User: A phenylalanine is the lone aromatic residue in a mostly helical site on my target, a coiled coil domain-containing protein from Desulfosarcina.

Target: MSKRDLFVENLKRKLDGWNAELDRLEAKADAIDAQSRERYRTTVQEVKEQVQQLENKYLVLKNSTADAWQDLKSGFELAWQDFEAGAKAALKKVTGNKY

Starting binder: ESPRELMDRLYERLGVSEETRRRFGPPPRFVPSEETRREALELARRLARDPPPDPEELAFVLDTLLPVLESAERRPGDRGLLRALQRELRRILE

The two are predicted to dock like this:
């Protein structure tokens, strides 16, 4: 398995992990107090949409030409850094959990 | 010219739909690290010299740079970075 293939596989695992966690959090919305429940749902949905946007980028990266690979990888890493910092902060505010 | 206006010109040149543009990027709310800012400028320089020939691949990379540009626009200390990024990206329009 090439280093490129391993990197792509690892990204898919991370995205699948985020989708699974967000589904779990969404399923817990009814346990959130009524005053905070809508904000909780909105935040979880916004992060799910961001993960979907990263999945779209992942598909382009996975299928990229060899010549473009390093540029697309670098760009994906920028997008990932922005996503991960923001999503963790947003989810912490509405769940009290650490990410 | 704002970072969003520059990106709009680049996407128009590439034939990228507005729907596709909306799908590529998360909202820019975060401050990139110093390393991230340096990496973004290096990436912009590479794009200016040798952009991917596939319009979708180029649009992907441009979209990953937009949050850094918008962050730099909001931060007075990053005006030099903003100008450098915009200068490199404008060369793609040549």
């Amino acid at each position: 398995m090439s280093k490129r293939d391993l990197f792509v596989e690892n990204l898919k695992r991370k995205l699948d992990g985020w989708n699974a966690e967000l589904d779990r959090l969404e399923a817990k919305a009814d346990a959130i107090d009524a005053q905070s429940r809508e904000r909780y749902r909105t935040t979880v949905q916004e992060v799910k949409e961001q993960v979907q946007q990263l999945e779209n980028k992942y598909l382009v990266l996975k299928n990229s030409t060899a010549d473009a690979w390093q540029d697309l990888k670098s760009g994906f890493e920028l997008a990932w850094q922005d996503f991960e910092a923001g999503a963790k902060a947003a989810l912490k505010k509405v769940t009290g959990n650490k990410y | 010219e704002s970072p969003r206006e520059l990106m709009d010109r680049l996407y128009e040149r590439l034939g990228v739909s507005e729907e596709t543009r909306r799908r590529f990027g998360p909202p820019p709310r975060f401050v990139p690290s110093e390393e991230t800012r340096r990496e973004a400028l290096e990436l912009a320089r590479r794009l200016a010299r040798d952009p991917p020939p596939d319009p979708e691949e180029l649009a992907f990379v441009l979209d990953t740079l937009l949050p850094v540009l918008e962050s730099a626009e909001r931060r007075p200390g990053d005006r030099g970075l903003l100008r450098a990024l915009q200068r490199e990206l404008r060369r793609i329009l040549e």

How are mutations compared?

Reply: Every structure and outcome here is computed from models of the complex, not measured. Each variant is compared with the template, the best design so far.

User: Tell me what E57H with D63Q does to affinity.

Reply: Binder Glu57 touches target Ser64, Thr65, Ala68 and Leu72 and hydrogen-bonds to Thr65's backbone, while binder Asp63 forms a salt bridge with target Lys57. Predicted affinity falls sharply. No reliable pose emerges, perhaps because both acidic anchors disappear.

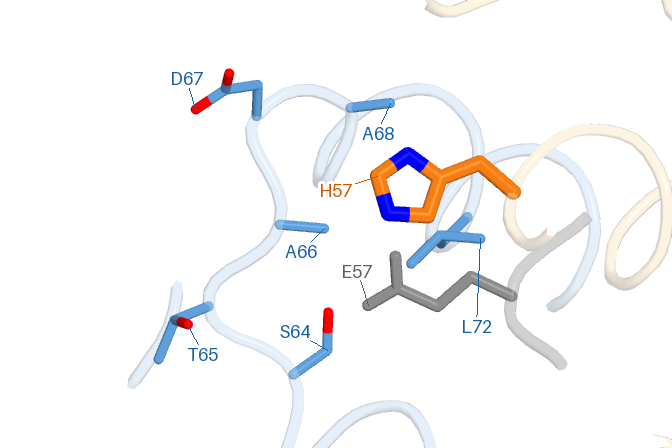
E57H near target Ser64, Thr65 and Ala68, with the old side chain gray, the new orange and target residues blue. In every panel, a dashed line is a polar contact in that particular model; the description keeps to bonds found in a majority of the models.

User: Can G25N with E57Q be regarded as beneficial?

Reply: Binder Gly25 grazes target Gln53 and Lys57, and binder Glu57 holds the target's Thr65 loop. The pair is predicted to be inconsequential. Gln57 keeps only target Leu72, but binder Asn25, Pro27 and Pro28 gain contacts that may compensate.

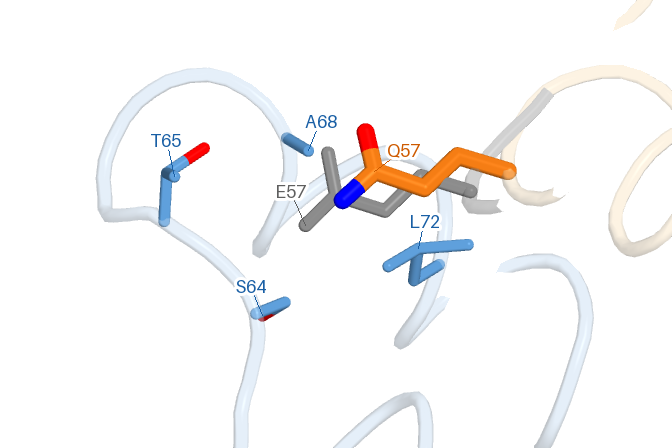
E57Q beside target Ser64, Thr65, Ala68 and Leu72.

User: Do F24L and P28R make a weaker binder?

Reply: In the binder's loop, Phe24 makes a backbone hydrogen bond to target Lys57, and Pro28 has no lasting contact. The prediction is stronger, in fact, and this becomes the template. Leu24 keeps the bond and also rests against Lys57, while Arg28 reaches target Gln50 and Asp82. Either addition could explain the gain.

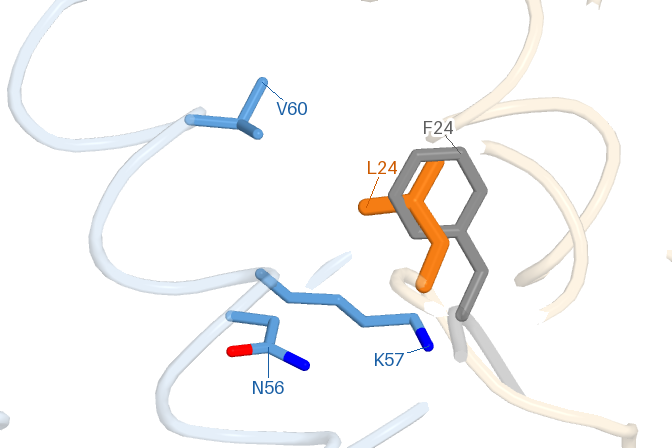
F24L beside target Asn56, Lys57 and Val60.

User: What do P52S and D63N do to affinity?

Reply: Binder Pro52 leans from a loop onto target Ala68, and binder Asp63 pairs with target Lys57. Modelled affinity drops. Neither replacement holds a contact, suggesting that lost packing, lost charge pairing or both matter.

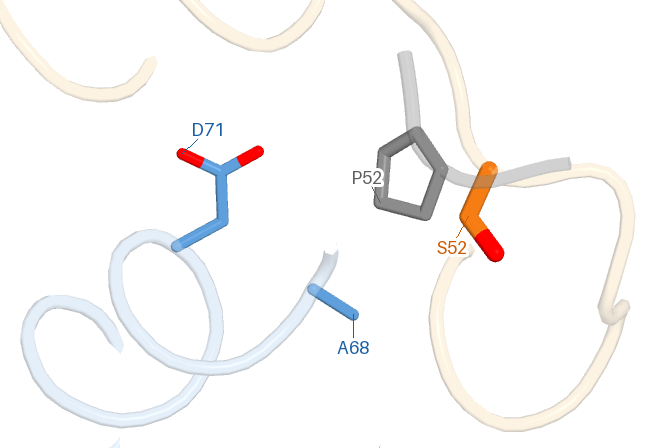
P52S near target Ala68 and Asp71.

User: Are L43M and T64Q beneficial?

Reply: On the binder's helices, Leu43 touches target Asp71 and Ser74, and Thr64 touches target Lys57 and Gly75. The pair is predicted to be very detrimental. Met43 disengages, Gln64 keeps Gly75, and hydrogen bonds to target Ser74 and Gln81 vanish. The longer side chains may shift the helices.

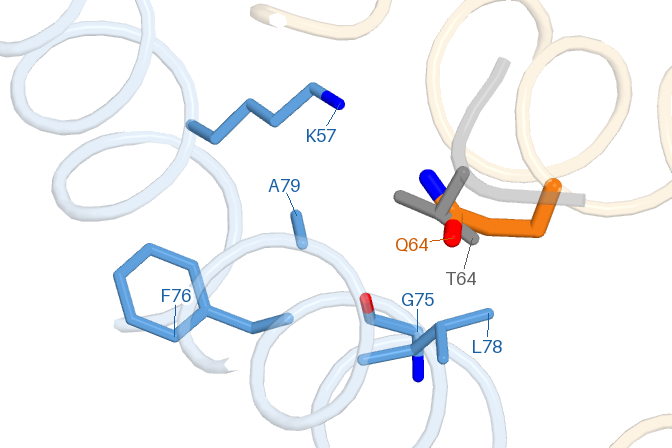
T64Q near target Lys57, Gly75 and Phe76.

User: Is the binder weaker with E57R and L81A?

Reply: Binder Glu57 bonds to the backbone of target Thr65, whereas binder Leu81 has no steady partner across the interface. It is predicted to be much weaker, with no dependable pose. Arginine probably cannot replace glutamate as a hydrogen-bond acceptor, though Ala81 might also disturb the binder's fold.

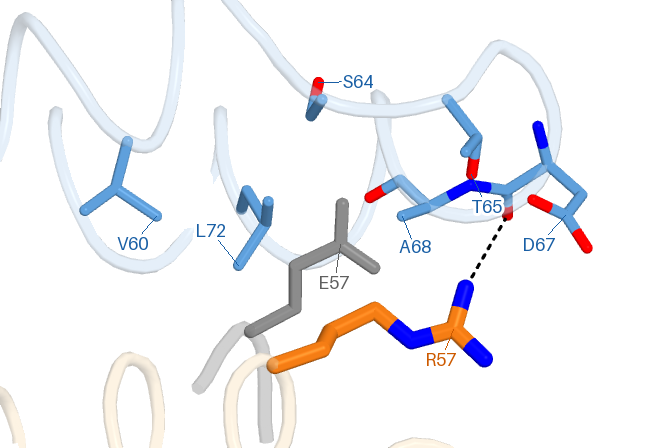
E57R near target Ser64, Thr65 and Asp67.

User: Tell me how R29N with P52K affects affinity.

Reply: Binder Arg29 brushes target Asp82, and binder Pro52 meets target Ala68. Computed affinity falls steeply. Losing proline may loosen its loop, but there is no trustworthy pose to explain the result.

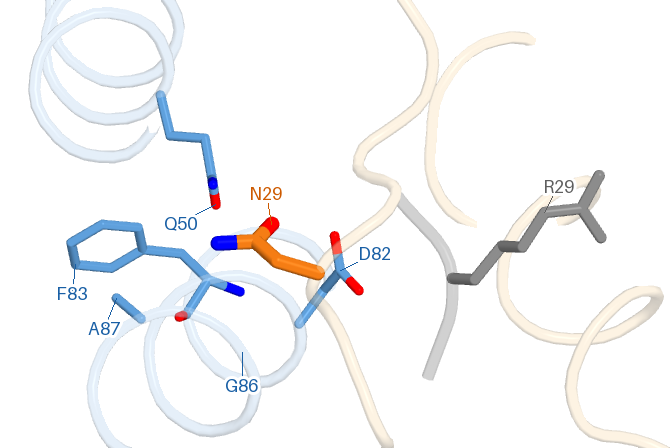
R29N, with the variant laid onto the template's pose, near target Gln50 and Asp82.

User: Do R23E and L43Y help engagement?

Reply: Binder Arg23 touches target Asn56 and makes a backbone hydrogen bond to it, while binder Leu43 lies against target Asp71 and Ser74. Predicted engagement suffers badly, leaving no convincing pose. Charge reversal or tyrosine's bulk could be responsible.

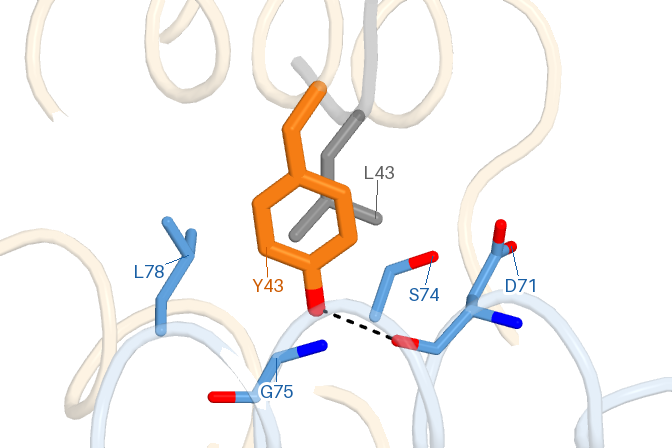
L43Y beside target Asp71, Ser74 and Leu78.

User: Would L43D with F60Y weaken binding?

Reply: Binder Leu43 adjoins target Asp71, and binder Phe60 nestles among target Lys57, Val60, Leu61, Leu72 and Phe76. Expected binding is far weaker, with no settled pose. Asp43 may repel Asp71, and tyrosine's hydroxyl may suit that greasy patch poorly.

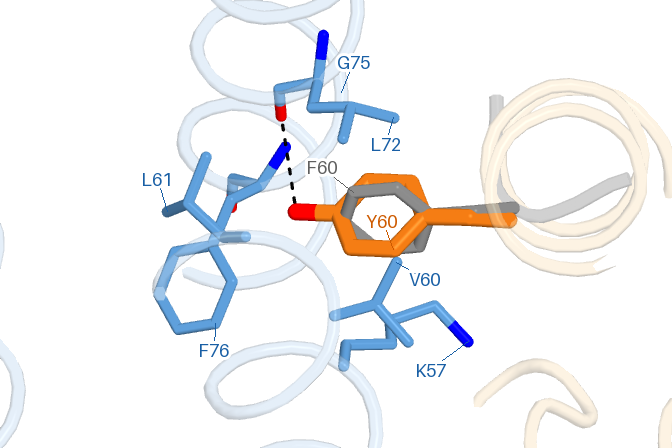
F60Y among target Val60, Leu61, Leu72 and Phe76.

User: What happens to affinity with T36F and L43F?

Reply: Binder Thr36 hydrogen-bonds to target Gln81, and binder Leu43 contacts target Asp71 and Ser74. Predicted affinity declines. Phe36 meets target Leu78, while Phe43 keeps only Asp71. The new packing apparently fails to repay the losses.

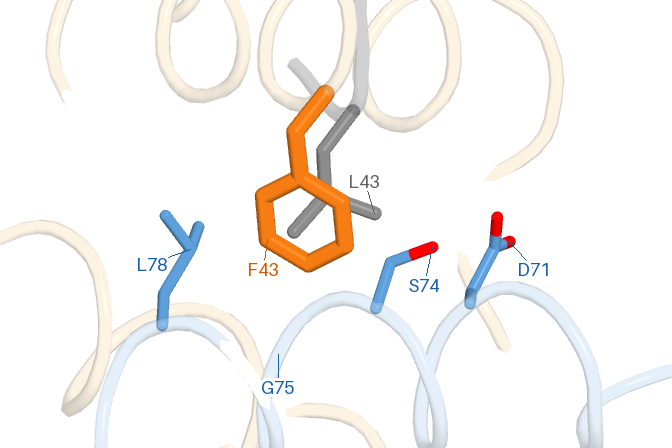
L43F beside target Asp71, Ser74 and Gly75.

User: Can F30Y with D63S be considered beneficial?

Reply: Binder Phe30 rests on target Asp82, and binder Asp63 bridges to target Lys57. The pair is predicted to be beneficial and joins the template. Tyr30 adds a hydrogen bond to Asp82, Ser63 hydrogen-bonds to Lys57, and binder Arg29 gains a salt bridge with target Glu46. Both hydroxyls plausibly suit their charged partners, though neither is tested alone.

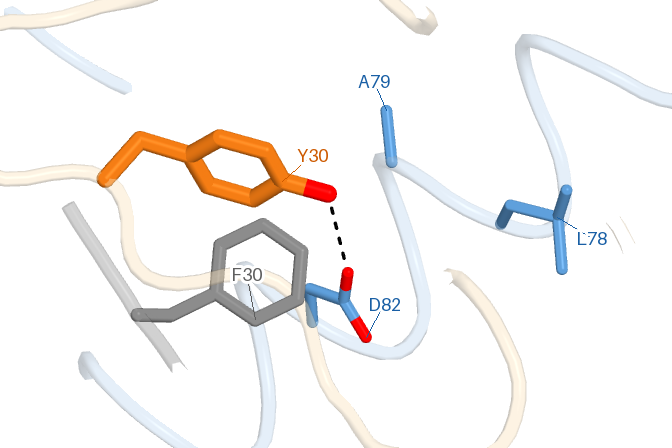
F30Y, with the old binder laid onto the new pose, near target Leu78, Ala79 and Asp82.

User: I wonder whether R29K and T36M weaken it.

Reply: Binder Arg29 has that salt bridge, while binder Thr36 now touches target Leu78 and bonds to target Asp82. Yes, the modelled binding is weaker. Lys29 only skims Asp82, and Met36 lies against target Leu78 and Gln81. Losing those polar links is a likely cause.

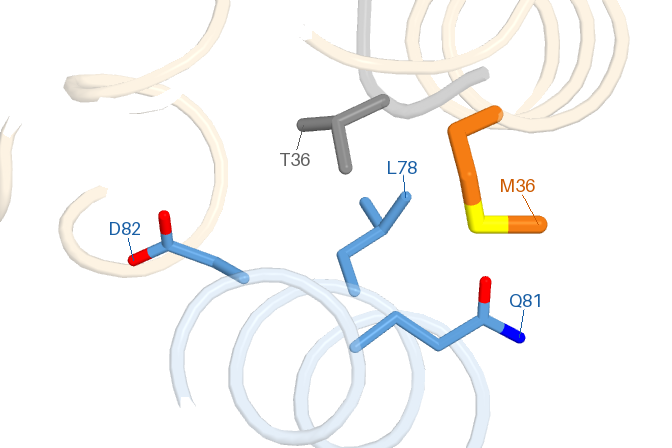
T36M beside target Leu78, Gln81 and Asp82.

User: Tell me what E35Y and R46Q do to affinity.

Reply: Binder Glu35 touches target Leu78, while binder Arg46 forms a salt bridge with target Asp71 and a hydrogen bond with target Ser74. They lower predicted affinity. Tyr35 loses contact and Gln46 scarcely reaches Asp71, probably because glutamine is shorter and uncharged.

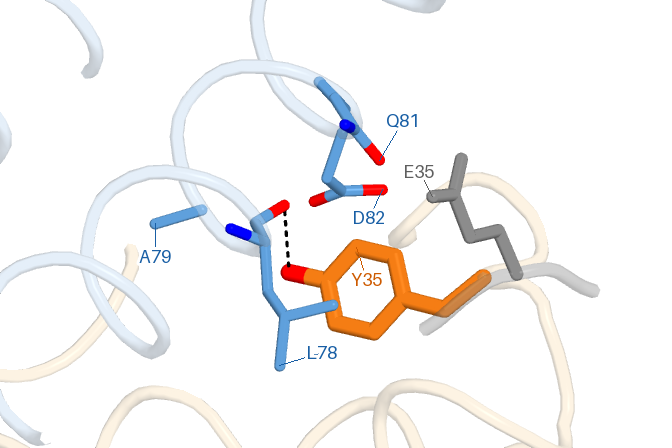
E35Y near target Leu78, Gln81 and Asp82.

User: Does engagement benefit from R29Q and L43V?

Reply: Binder Arg29 pairs with target Glu46, and binder Leu43 touches target Asp71. The computed effect is severely detrimental. Gln29 disengages, Val43 moves onto target Ser74 and Leu78, and binder Tyr30 and Ser33 lose their bonds to target Asp82, suggesting that the binder's loop slips.

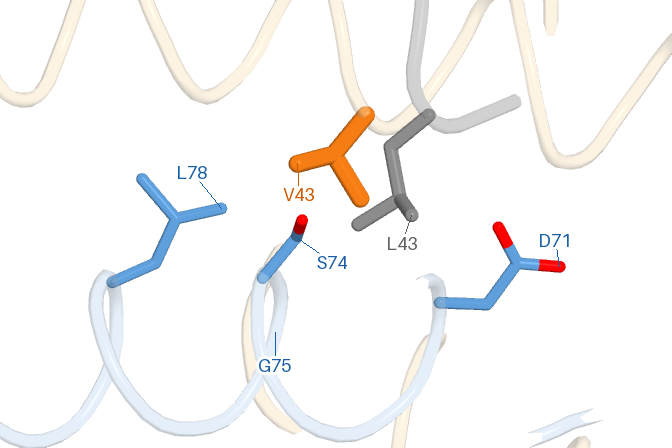
L43V beside target Asp71, Ser74 and Leu78.

User: Do L24I and E39F give a weaker binder?

Reply: Binder Leu24 contacts target Asn56, Lys57 and Val60, and binder Glu39 contacts target Leu78. The variant is predicted to be stronger and becomes the template. Ile24 keeps only Val60, while Phe39 spreads over target Asp71, Ser74, Gly75 and Leu78. Glycine has no side chain, so it plausibly leaves room for the ring, although Ile24 may contribute too.

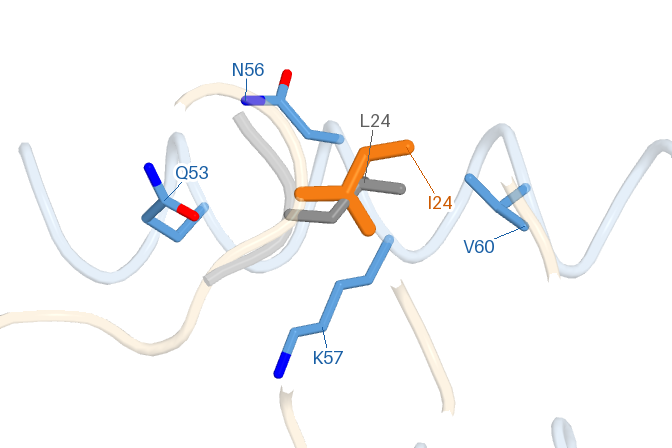
L24I near target Asn56, Lys57 and Val60.

User: How does affinity respond to F39W with R46Q?

Reply: Binder Phe39 covers that glycine patch, and binder Arg46 pairs with target Asp71. Predicted affinity plunges. Trp39 keeps the patch except for Asp71, which Gln46 merely grazes. Both variants carrying R46Q lose ground, which implicates the salt bridge without isolating it.

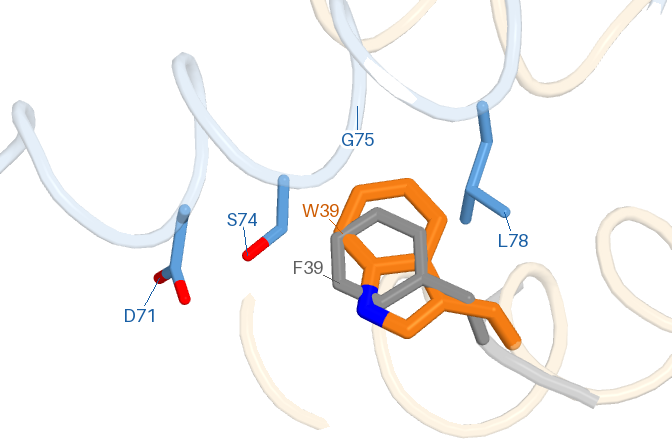
F39W beside target Asp71, Ser74, Gly75 and Leu78.

User: Which design is best overall?

Reply: The current template, carrying F24I, P28R, F30Y, E39F and D63S relative to the start. It has a confidently modelled interface and is predicted to bind far better than the starting design.

Sequence: ESPRELMDRLYERLGVSEETRRRIGPPRRYVPSEETRRFALELARRLARDPPPDPEELAFVLSTLLPVLESAERRPGDRGLLRALQRELRRILE

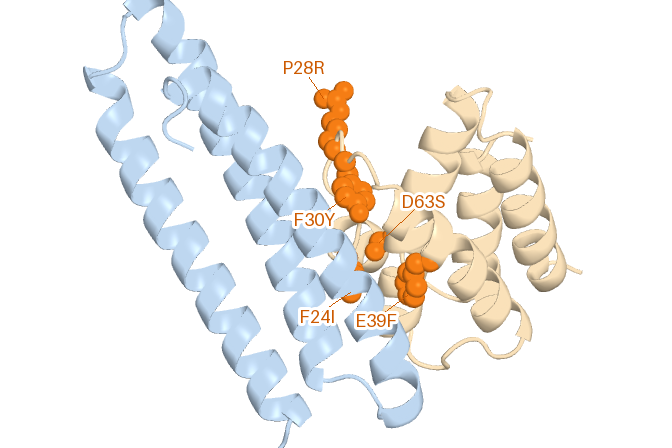
The final complex, with the target pale blue, the binder pale orange and side chains that differ from the start as orange spheres.

User: What does this target want from a binder?

Reply: The predictions favor phenylalanine at binder position 60, against target Val60, Leu72 and Phe76, and at 39, over target Gly75 and Leu78. Aliphatic side chains flank them, with isoleucine or leucine at 24 and leucine at 43.

Around this core they favor matched polar partners: binder Glu57 for the target's Thr65 loop, binder Arg46 for target Asp71, binder Tyr30, Ser33 and Thr36 for target Asp82, and serine or aspartate at 63 for target Lys57.

They disfavor replacing binder Leu43, Pro52, Arg29 or Arg46, putting histidine or arginine at 57, amides at 63, or large hydrophobic residues at 36. Because the mutations come in pairs, each single-position preference remains an inference.